The chemical problem at this site is that greasy and charged side chains sit side by side on a mostly helical surface. A binder has to cover the nonpolar groups without stranding the polar ones. The target is a DUF465 domain-containing protein from Bacteroidales, and the binder is a nanobody. Every structure and binding effect here is computed, not measured.

Target: MKPFELRLAELHSRNSNHLRNLRAFAADADRIAAISREERQLIHEQIEHMSRLDAVLEQRMKLHNIPV

Starting nanobody: QVQLVESGGGSVQAGGSLRLSCAASGKTSSVGVMGWFRQAPGKEREGVAALIILDGRTYYADSVKGRFTVSLDNAKNTVYLQMNSLKPEDTALYYCAAQKIATPDNEYDDDLTYWGQGTQVTVSA

A model of the two together, with the target as the first chain:
């Protein structure tokens, strides 16, 4: 293992944690009801982009033989 | 600045055990990874075991899986390496390492890692 490989693993852990938290917010009916329809749409778009980023980070980890 | 102090190295017969400790002090809130690297004479330094502070995920070199365990005492900012079933091939200078939390723009920066001075582990056949 090289230092940069461990930093990549930490970056993935941190970004995955943010994505999990945002998905939990979007699944909370009371919290979603308290914001505008436009904000809800933007949050769903944000989740879509963060999900794609998470997949790219996993691919980078696989390239370096780092367990996901 | 982060300061790292290793202890627990020494000499042991093959099949034996040692426990390494590394106490971190200073700006430890900026650290995202703690772990252990080793360097044998004539070889490159290699990562042995590491722990992600955020979620406790651990990573091991294939050569040590099942024999070594990395753990963290968060209250003491101290990382441990329990080394069991030691082999002569484990003989090396062992370094504690602490890595700053990375961002996508700096993950290749080599000034993100703090190193200890190293502690010698010698395993006799």
């Amino acid at each position: 293992m090289k230092p940069f490989e461990l930093r990549l693993a930490e970056l993935h852990s941190r970004n995955s944690n943010h994505l999990r938290n945002l998905r939990a917010f979007a699944a909370d009916a009371d919290r979603i009801a308290a914001i505008s329809r436009e904000e809800r749409q933007l949050i769903h778009e944000q989740i879509e982009h963060m999900s794609r980023l998470d997949a790219v980070l996993e691919q980078r980890m696989k390239l370096h033989n780092i367990p996901v | 600045q982060v300061q790292l102090v290793e202890s627990g190295g020494g000499s042991v017969q093959a099949g034996g055990s040692l426990r390494l400790s590394c106490a971190a002090s200073g700006k430890t809130s900026s650290v995202g990874v703690m772990g252990w690297f080793r360097q044998a004479p004539g070889k490159e330094r290699e990562g042995v075991a590491a722990l992600i502070i955020l979620d406790g995920r651990t990573y091991y070199a294939d050569s040590v899986k099942g024999r070594f365990t990395v753990s963290l005492d968060n209250a003491k900012n101290t990382v441990y390496l329990q080394m069991n079933s030691l082999k002569p091939e484990d003989t090396a200078l062992y370094y504690c390492a602490a890595q700053k939390i990375a961002t996508p723009d700096n993950e290749y920066d080599d000034d993100l890692t703090y190193w200890g001075q190293g502690t010698q582990v010698t395993v006799s056949a």

Numbering is sequential along each chain, without an antibody scheme. Initially, the nanobody's CDR2 lies against the target's N-terminal helix and C-terminal tail, CDR3 sits around target R7, and framework residues meet the N-terminus. Each variant is made from, and compared with, the current lead, beginning with the starting nanobody.

## Variant 1: positions 54 and 107

With L54→H + E107→G, predicted affinity is lower. In the lead, L54 in CDR2 rests against target R14, while E107 in CDR3 forms a salt bridge with target R60. Glycine cannot make that bridge and may loosen the loop, but the variant has no reliable pose to confirm this.

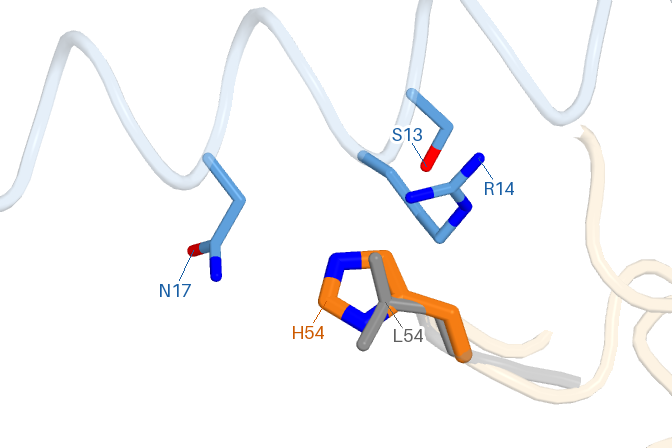
L54→H near target S13, R14 and N17, with the old side chain gray, the new one orange and target residues blue. Only one of the repeated predictions is pictured each time, with dashes for its possible hydrogen bonds; the discussion ignores those that don't recur across predictions.

## Variant 2: positions 52, 59 and 101

The predicted effect of I52→L + Y59→W + I101→W is negative. Y59 in CDR2 normally covers target L6, A9, I66 and P67 and hydrogen bonds to the P67 backbone. I52 touches target A9 and E10, and I101 touches target R14. The tryptophans may be too bulky, although the modelled placement is too uncertain to tell.

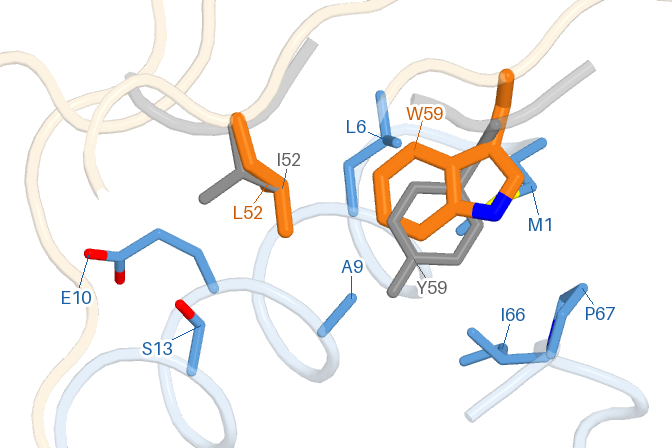
Y59→W and I52→L near target L6, A9, E10 and P67.

## Variant 3: positions 59, 101 and 102

Y59→V + I101→W + A102→Y is predicted to be deleterious. Valine has neither tyrosine's reach nor its hydroxyl, and a large ring replaces A102, which sits against target R7 in CDR3. With no dependable complex, the causes cannot be separated.

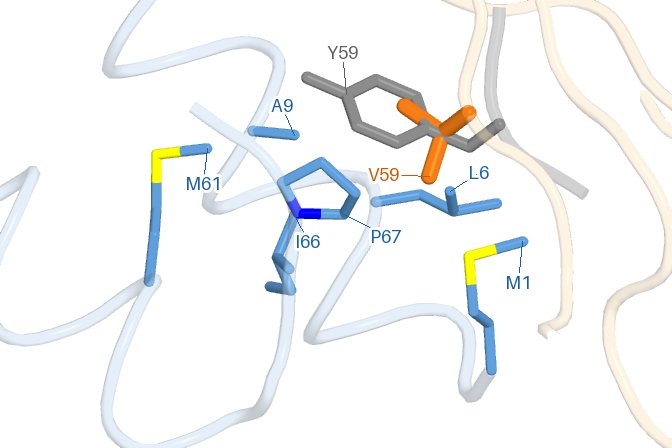
Y59→V near target L6, A9, I66 and P67.

## Variant 4: positions 32, 54 and 59

Predicted binding is reduced by G32→H + L54→F + Y59→S. G32 in CDR1 only grazes target E10, and L54 borders target R14. Both acquire rings while position 59 loses one, probably uncovering a nonpolar patch. The pose is again uncertain.

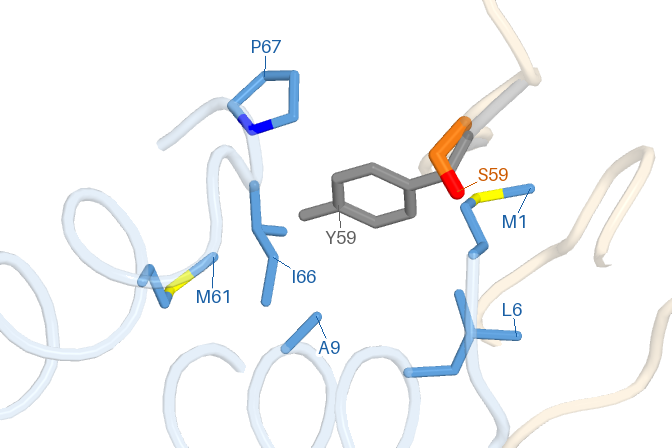
Y59→S, laid onto the earlier design's pose, near target L6, A9, I66 and P67.

## Variant 5: positions 57 and 59

For R57→M + Y59→S, the predicted effect is negative. R57 in CDR2 hydrogen bonds to the backbone of target P67 and V68, which a methionine side chain cannot do. Together the substitutions plausibly release the target's tail, though no trustworthy pose emerges.

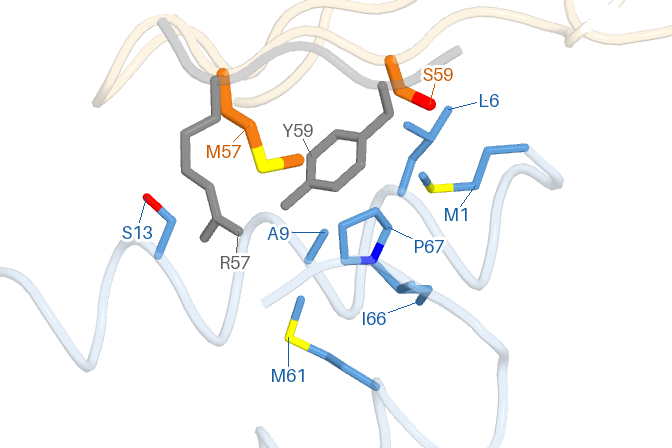
Y59→S and R57→M near target L6, A9, I66 and P67.

## Variant 6: positions 104 and 109

P104→G + D109→K is predicted to be neutral. Neither proline nor glycine at 104 makes steady contact, and residue 109 only brushes target R7 with either charge. These CDR3 side chains appear peripheral, and the lead stays.

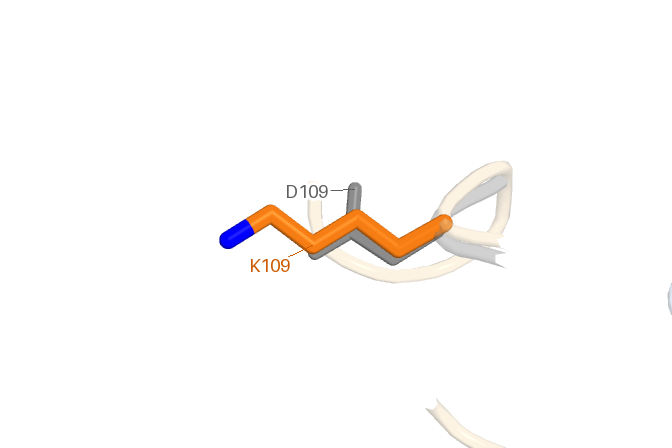
D109→K, with no target residue close enough to be drawn.

## Variant 7: positions 32 and 59

Predicted affinity is lower with G32→K + Y59→V. Lysine might have paired with target E10, but the model finds no convincing placement. Every variant so far that replaces Y59 has this problem, suggesting that the tyrosine is an anchor, although it is never changed alone.

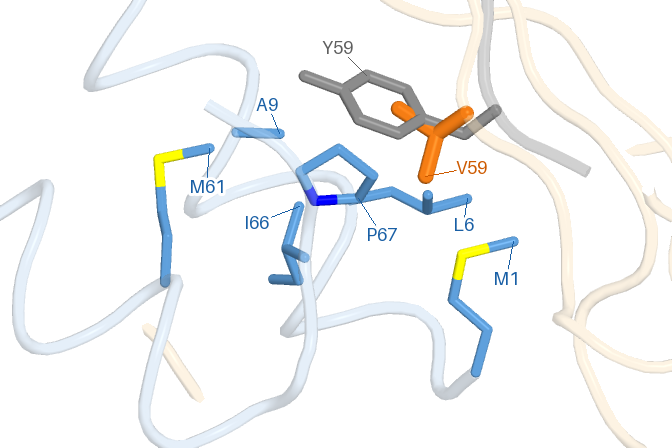
Y59→V near target L6, M61, I66 and P67.

## Variant 8: positions 54 and 55

L54→H + D55→E leaves predicted binding essentially unchanged. H54 keeps leucine's contact with target R14 and adds hydrogen bonds to target S13 and the R14 backbone. E55 bonds to S13 as aspartate did. New polar bonds may merely replace bonds to water, and the lead stays. Since H54 is tolerated here, E107→G becomes the likelier cause of variant 1's result.

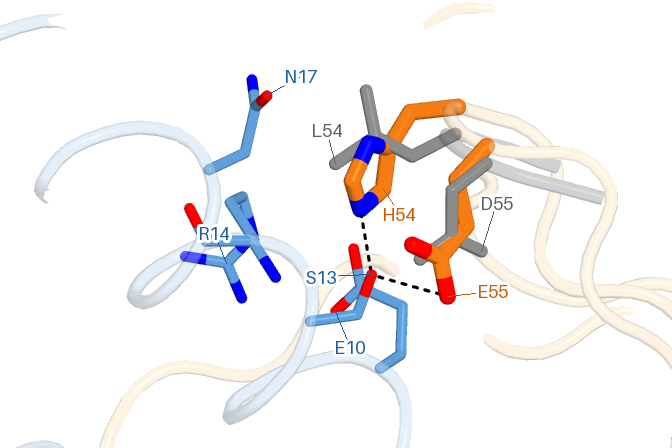
L54→H and D55→E near target S13, R14 and N17.

## Variant 9: positions 50, 59 and 108

A50→P + Y59→D + Y108→F has a negative predicted effect. In the lead, A50 touches target L6 and Y108 touches target F4. Proline could distort the strand entering CDR2, and aspartate puts a charge against nonpolar surface. Both ideas remain untested without a reliable pose.

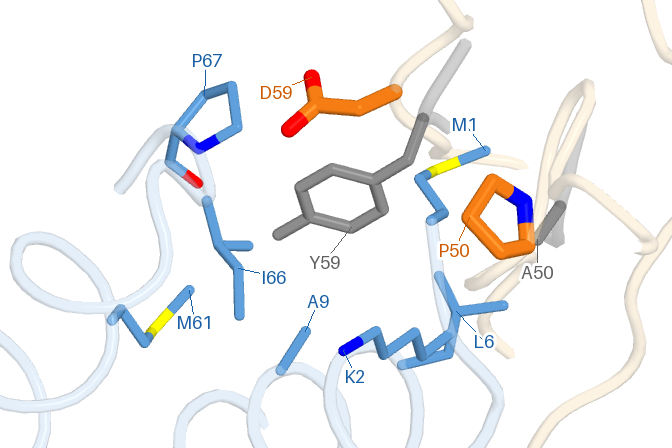
Y59→D and A50→P, laid onto the earlier design's pose, near target L6, A9, I66 and P67.

## Variant 10: positions 101 and 107

With I101→K + E107→I, predicted affinity is much higher. Position 107 gives up its salt bridge to target R60 and instead nestles among target F4, R7, L8 and L11. Nanobody A102 also gains contact with L11. K101 only skims target E10 and R14, so the likelier explanation is that burying nonpolar surface outweighs an exposed ion pair. Both substitutions carry forward into the new lead.

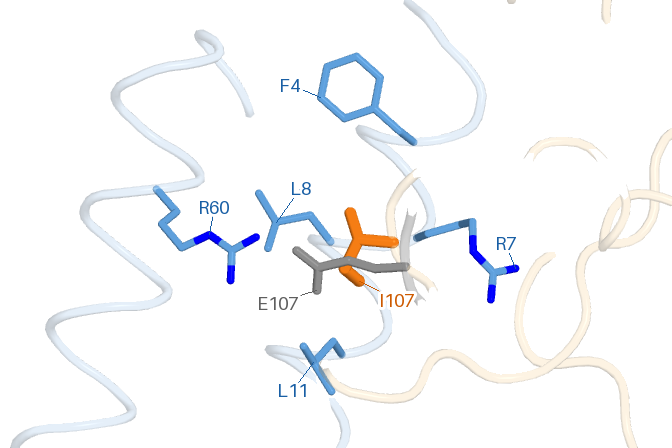
E107→I near target F4, R7, L8, L11 and R60.

## Variant 11: positions 32 and 107

G32→A + I107→A is predicted to be strongly deleterious. A32 gains contact with target E10, but A107 has only a backbone hydrogen bond to target R7 in place of isoleucine's nonpolar contacts. Nanobody A102 also loses target L11. This supports the need for bulk at 107, though a cost from A32 cannot be excluded.

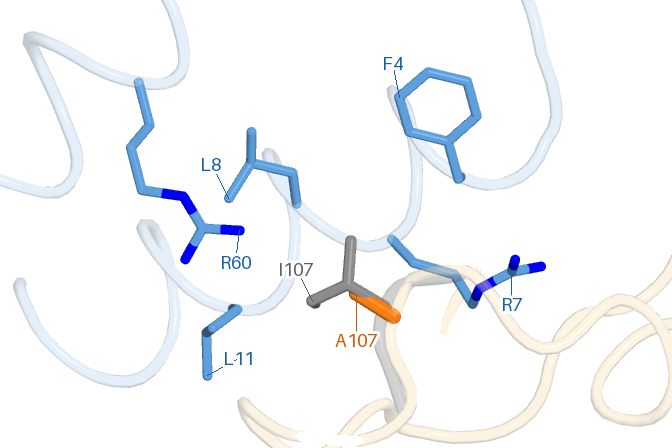
I107→A near target F4, R7, L8 and L11.

## Variant 12: positions 99 and 100

Predicted binding is improved by Q99→L + K100→P, at the start of CDR3. Q99 hydrogen bonded to the backbone of target P3, whereas leucine keeps nonpolar contact with P3 and reaches target L6. That seems a better match for these greasy neighbours. Position 100 has no steady contact either way, but proline may stiffen the loop. The pair joins the current lead.

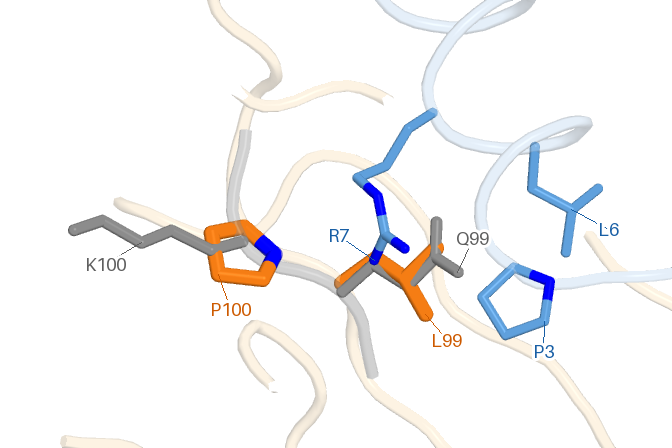
Q99→L and K100→P near target P3, L6 and R7.

## Variant 13: positions 54 and 55

The predicted effect of L54→N + D55→H is negative. N54 bonds to the backbone of target S13 and still touches target R14, but loses the contact L54 now makes with target N17. H55 touches S13 without aspartate's hydrogen bond. Because variant 8 kept that bond with glutamate, an acid at 55 may be what matters.

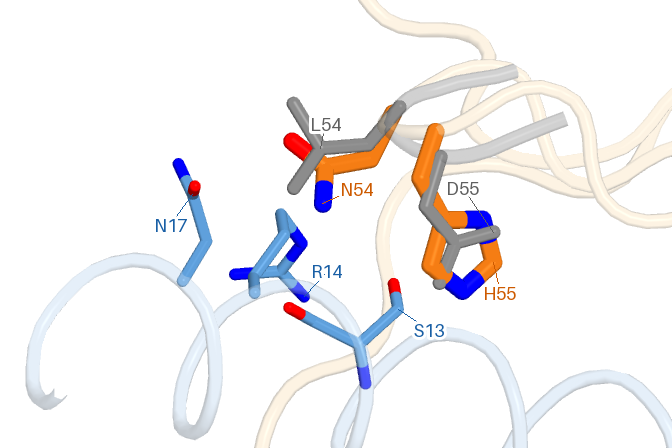
L54→N and D55→H near target S13, R14 and N17.

## Variant 14: positions 31, 57 and 113

V31→I + R57→K + T113→V is predicted to be beneficial. By this stage R57 bonds to target H12 and the A9 backbone, while lysine returns to the backbone of target P67 and V68. V113 in CDR3 trades threonine's hydrogen bond to target R7 for nonpolar contact with target P3. Position 31 in CDR1 makes no steady contact before or after. Holding the tail or covering P3 could each help, and all three substitutions are kept.

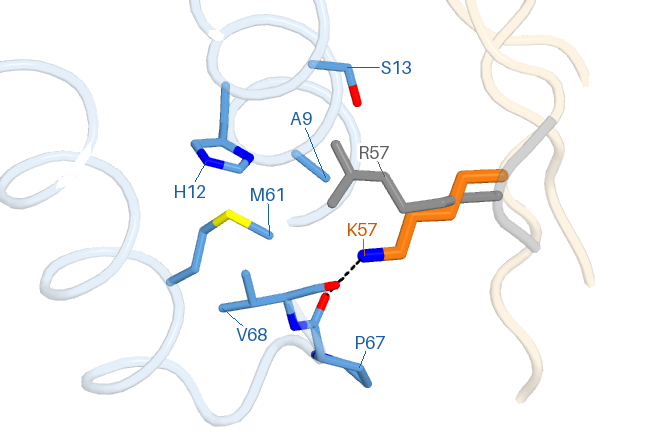
R57→K near target A9, H12, P67 and V68.

## Variant 15: positions 108 and 112

Y108→T + L112→G gives lower predicted affinity. T108 makes a backbone bond to target R7 but loses the ring's contact with target F4. G112 lacks leucine's backbone bond to R7, and nanobody N106 and I107 lose theirs, although D111 gains one. Smaller side chains may both uncover F4 and let CDR3 rearrange.

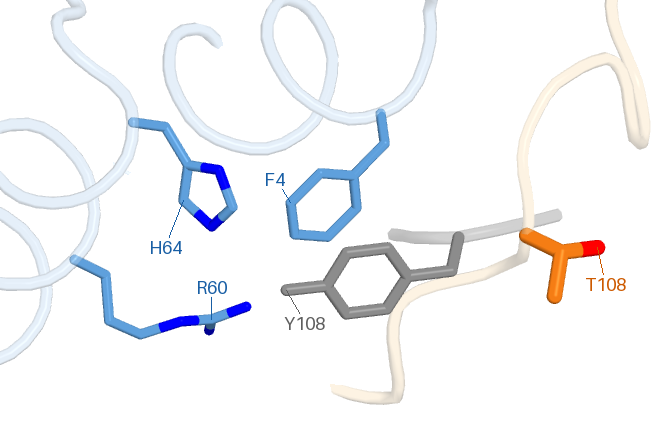
Y108→T near target F4, R60 and H64.

## Variant 16: positions 104 and 109

The predicted effect of P104→Y + D109→Q is neutral. Where proline only grazed target L11, tyrosine lies against target L11 and L53 and hydrogen bonds to target N15. Q109 keeps aspartate's backbone bond to target R7. The contacts do not explain why the added surface brings no gain, and the lead stays.

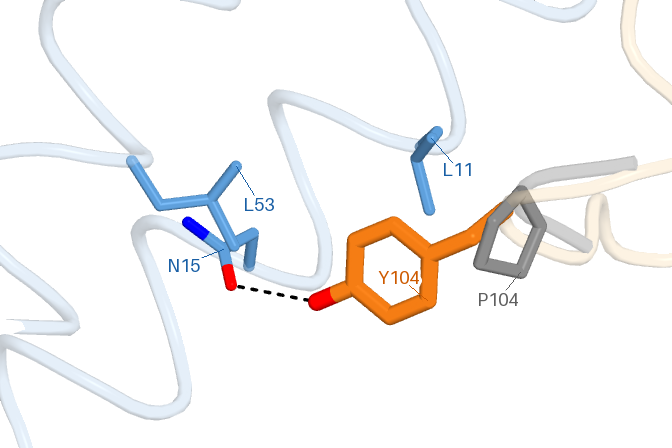
P104→Y near target L11, N15 and L53.

## Variant 17: positions 57, 102 and 103

With K57→R + A102→G + T103→P, predicted binding is sharply reduced. R57 keeps the bond to target P67 but not V68. G102 loses alanine's contacts with target R7 and L11 and its backbone bond to target E10. P103 loses threonine's light touch on target L11 and R14, and nanobody I107 also parts from L11. Earlier leads accommodated arginine at 57, so a disturbed CDR3 is the more plausible cause.

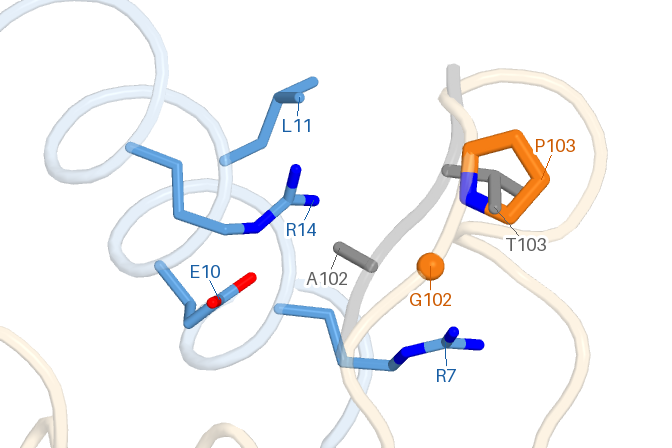
A102→G and T103→P near target R7, E10, L11 and R14.

## What the predictions favor

The best design overall is variant 14, carrying V31→I + R57→K + Q99→L + K100→P + I101→K + E107→I + T113→V. Its predicted affinity is much higher than the start's, and its modelled interface is confident.

Final nanobody: QVQLVESGGGSVQAGGSLRLSCAASGKTSSIGVMGWFRQAPGKEREGVAALIILDGKTYYADSVKGRFTVSLDNAKNTVYLQMNSLKPEDTALYYCAALPKATPDNIYDDDLVYWGQGTQVTVSA

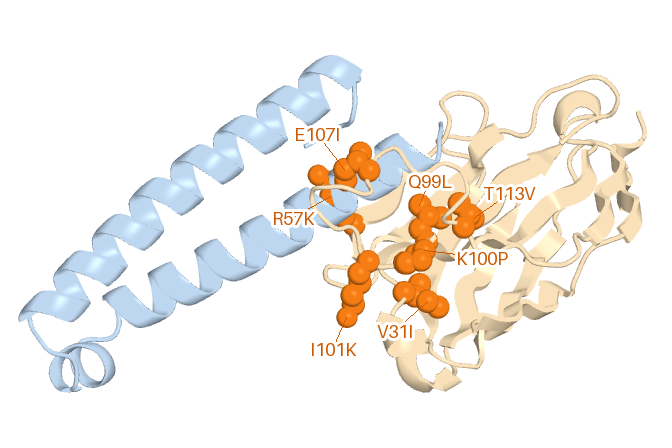
The whole final complex, with the target pale blue, the nanobody pale orange and side chains that differ from the start as orange spheres.

The predictions favor nonpolar cover along the target's N-terminal helix. The clearest case is a bulky aliphatic residue at nanobody 107, against target F4, R7, L8 and L11, supported by alanine at 102 and an aromatic ring at 108. Leucine at 99 and valine at 113 appear to suit target P3, and nanobody V33, F37 and A50 cover target L6.

Polar contacts have specific places. The CDR3 backbone bonds to target R7, an acid at 55 meets target S13, and lysine at 57 holds the tail's backbone. Tyrosine at 59 appears to do both jobs, linking helix and tail with its ring and a hydrogen bond.

Because substitutions always come in groups, individual roles remain inferences. Still, the predictions favor keeping Y59, avoiding smaller residues at 102, 107, 108 and 112, and choosing nonpolar burial at 107 over a salt bridge to target R60. Extra contacts at peripheral positions such as 104 bring no predicted gain.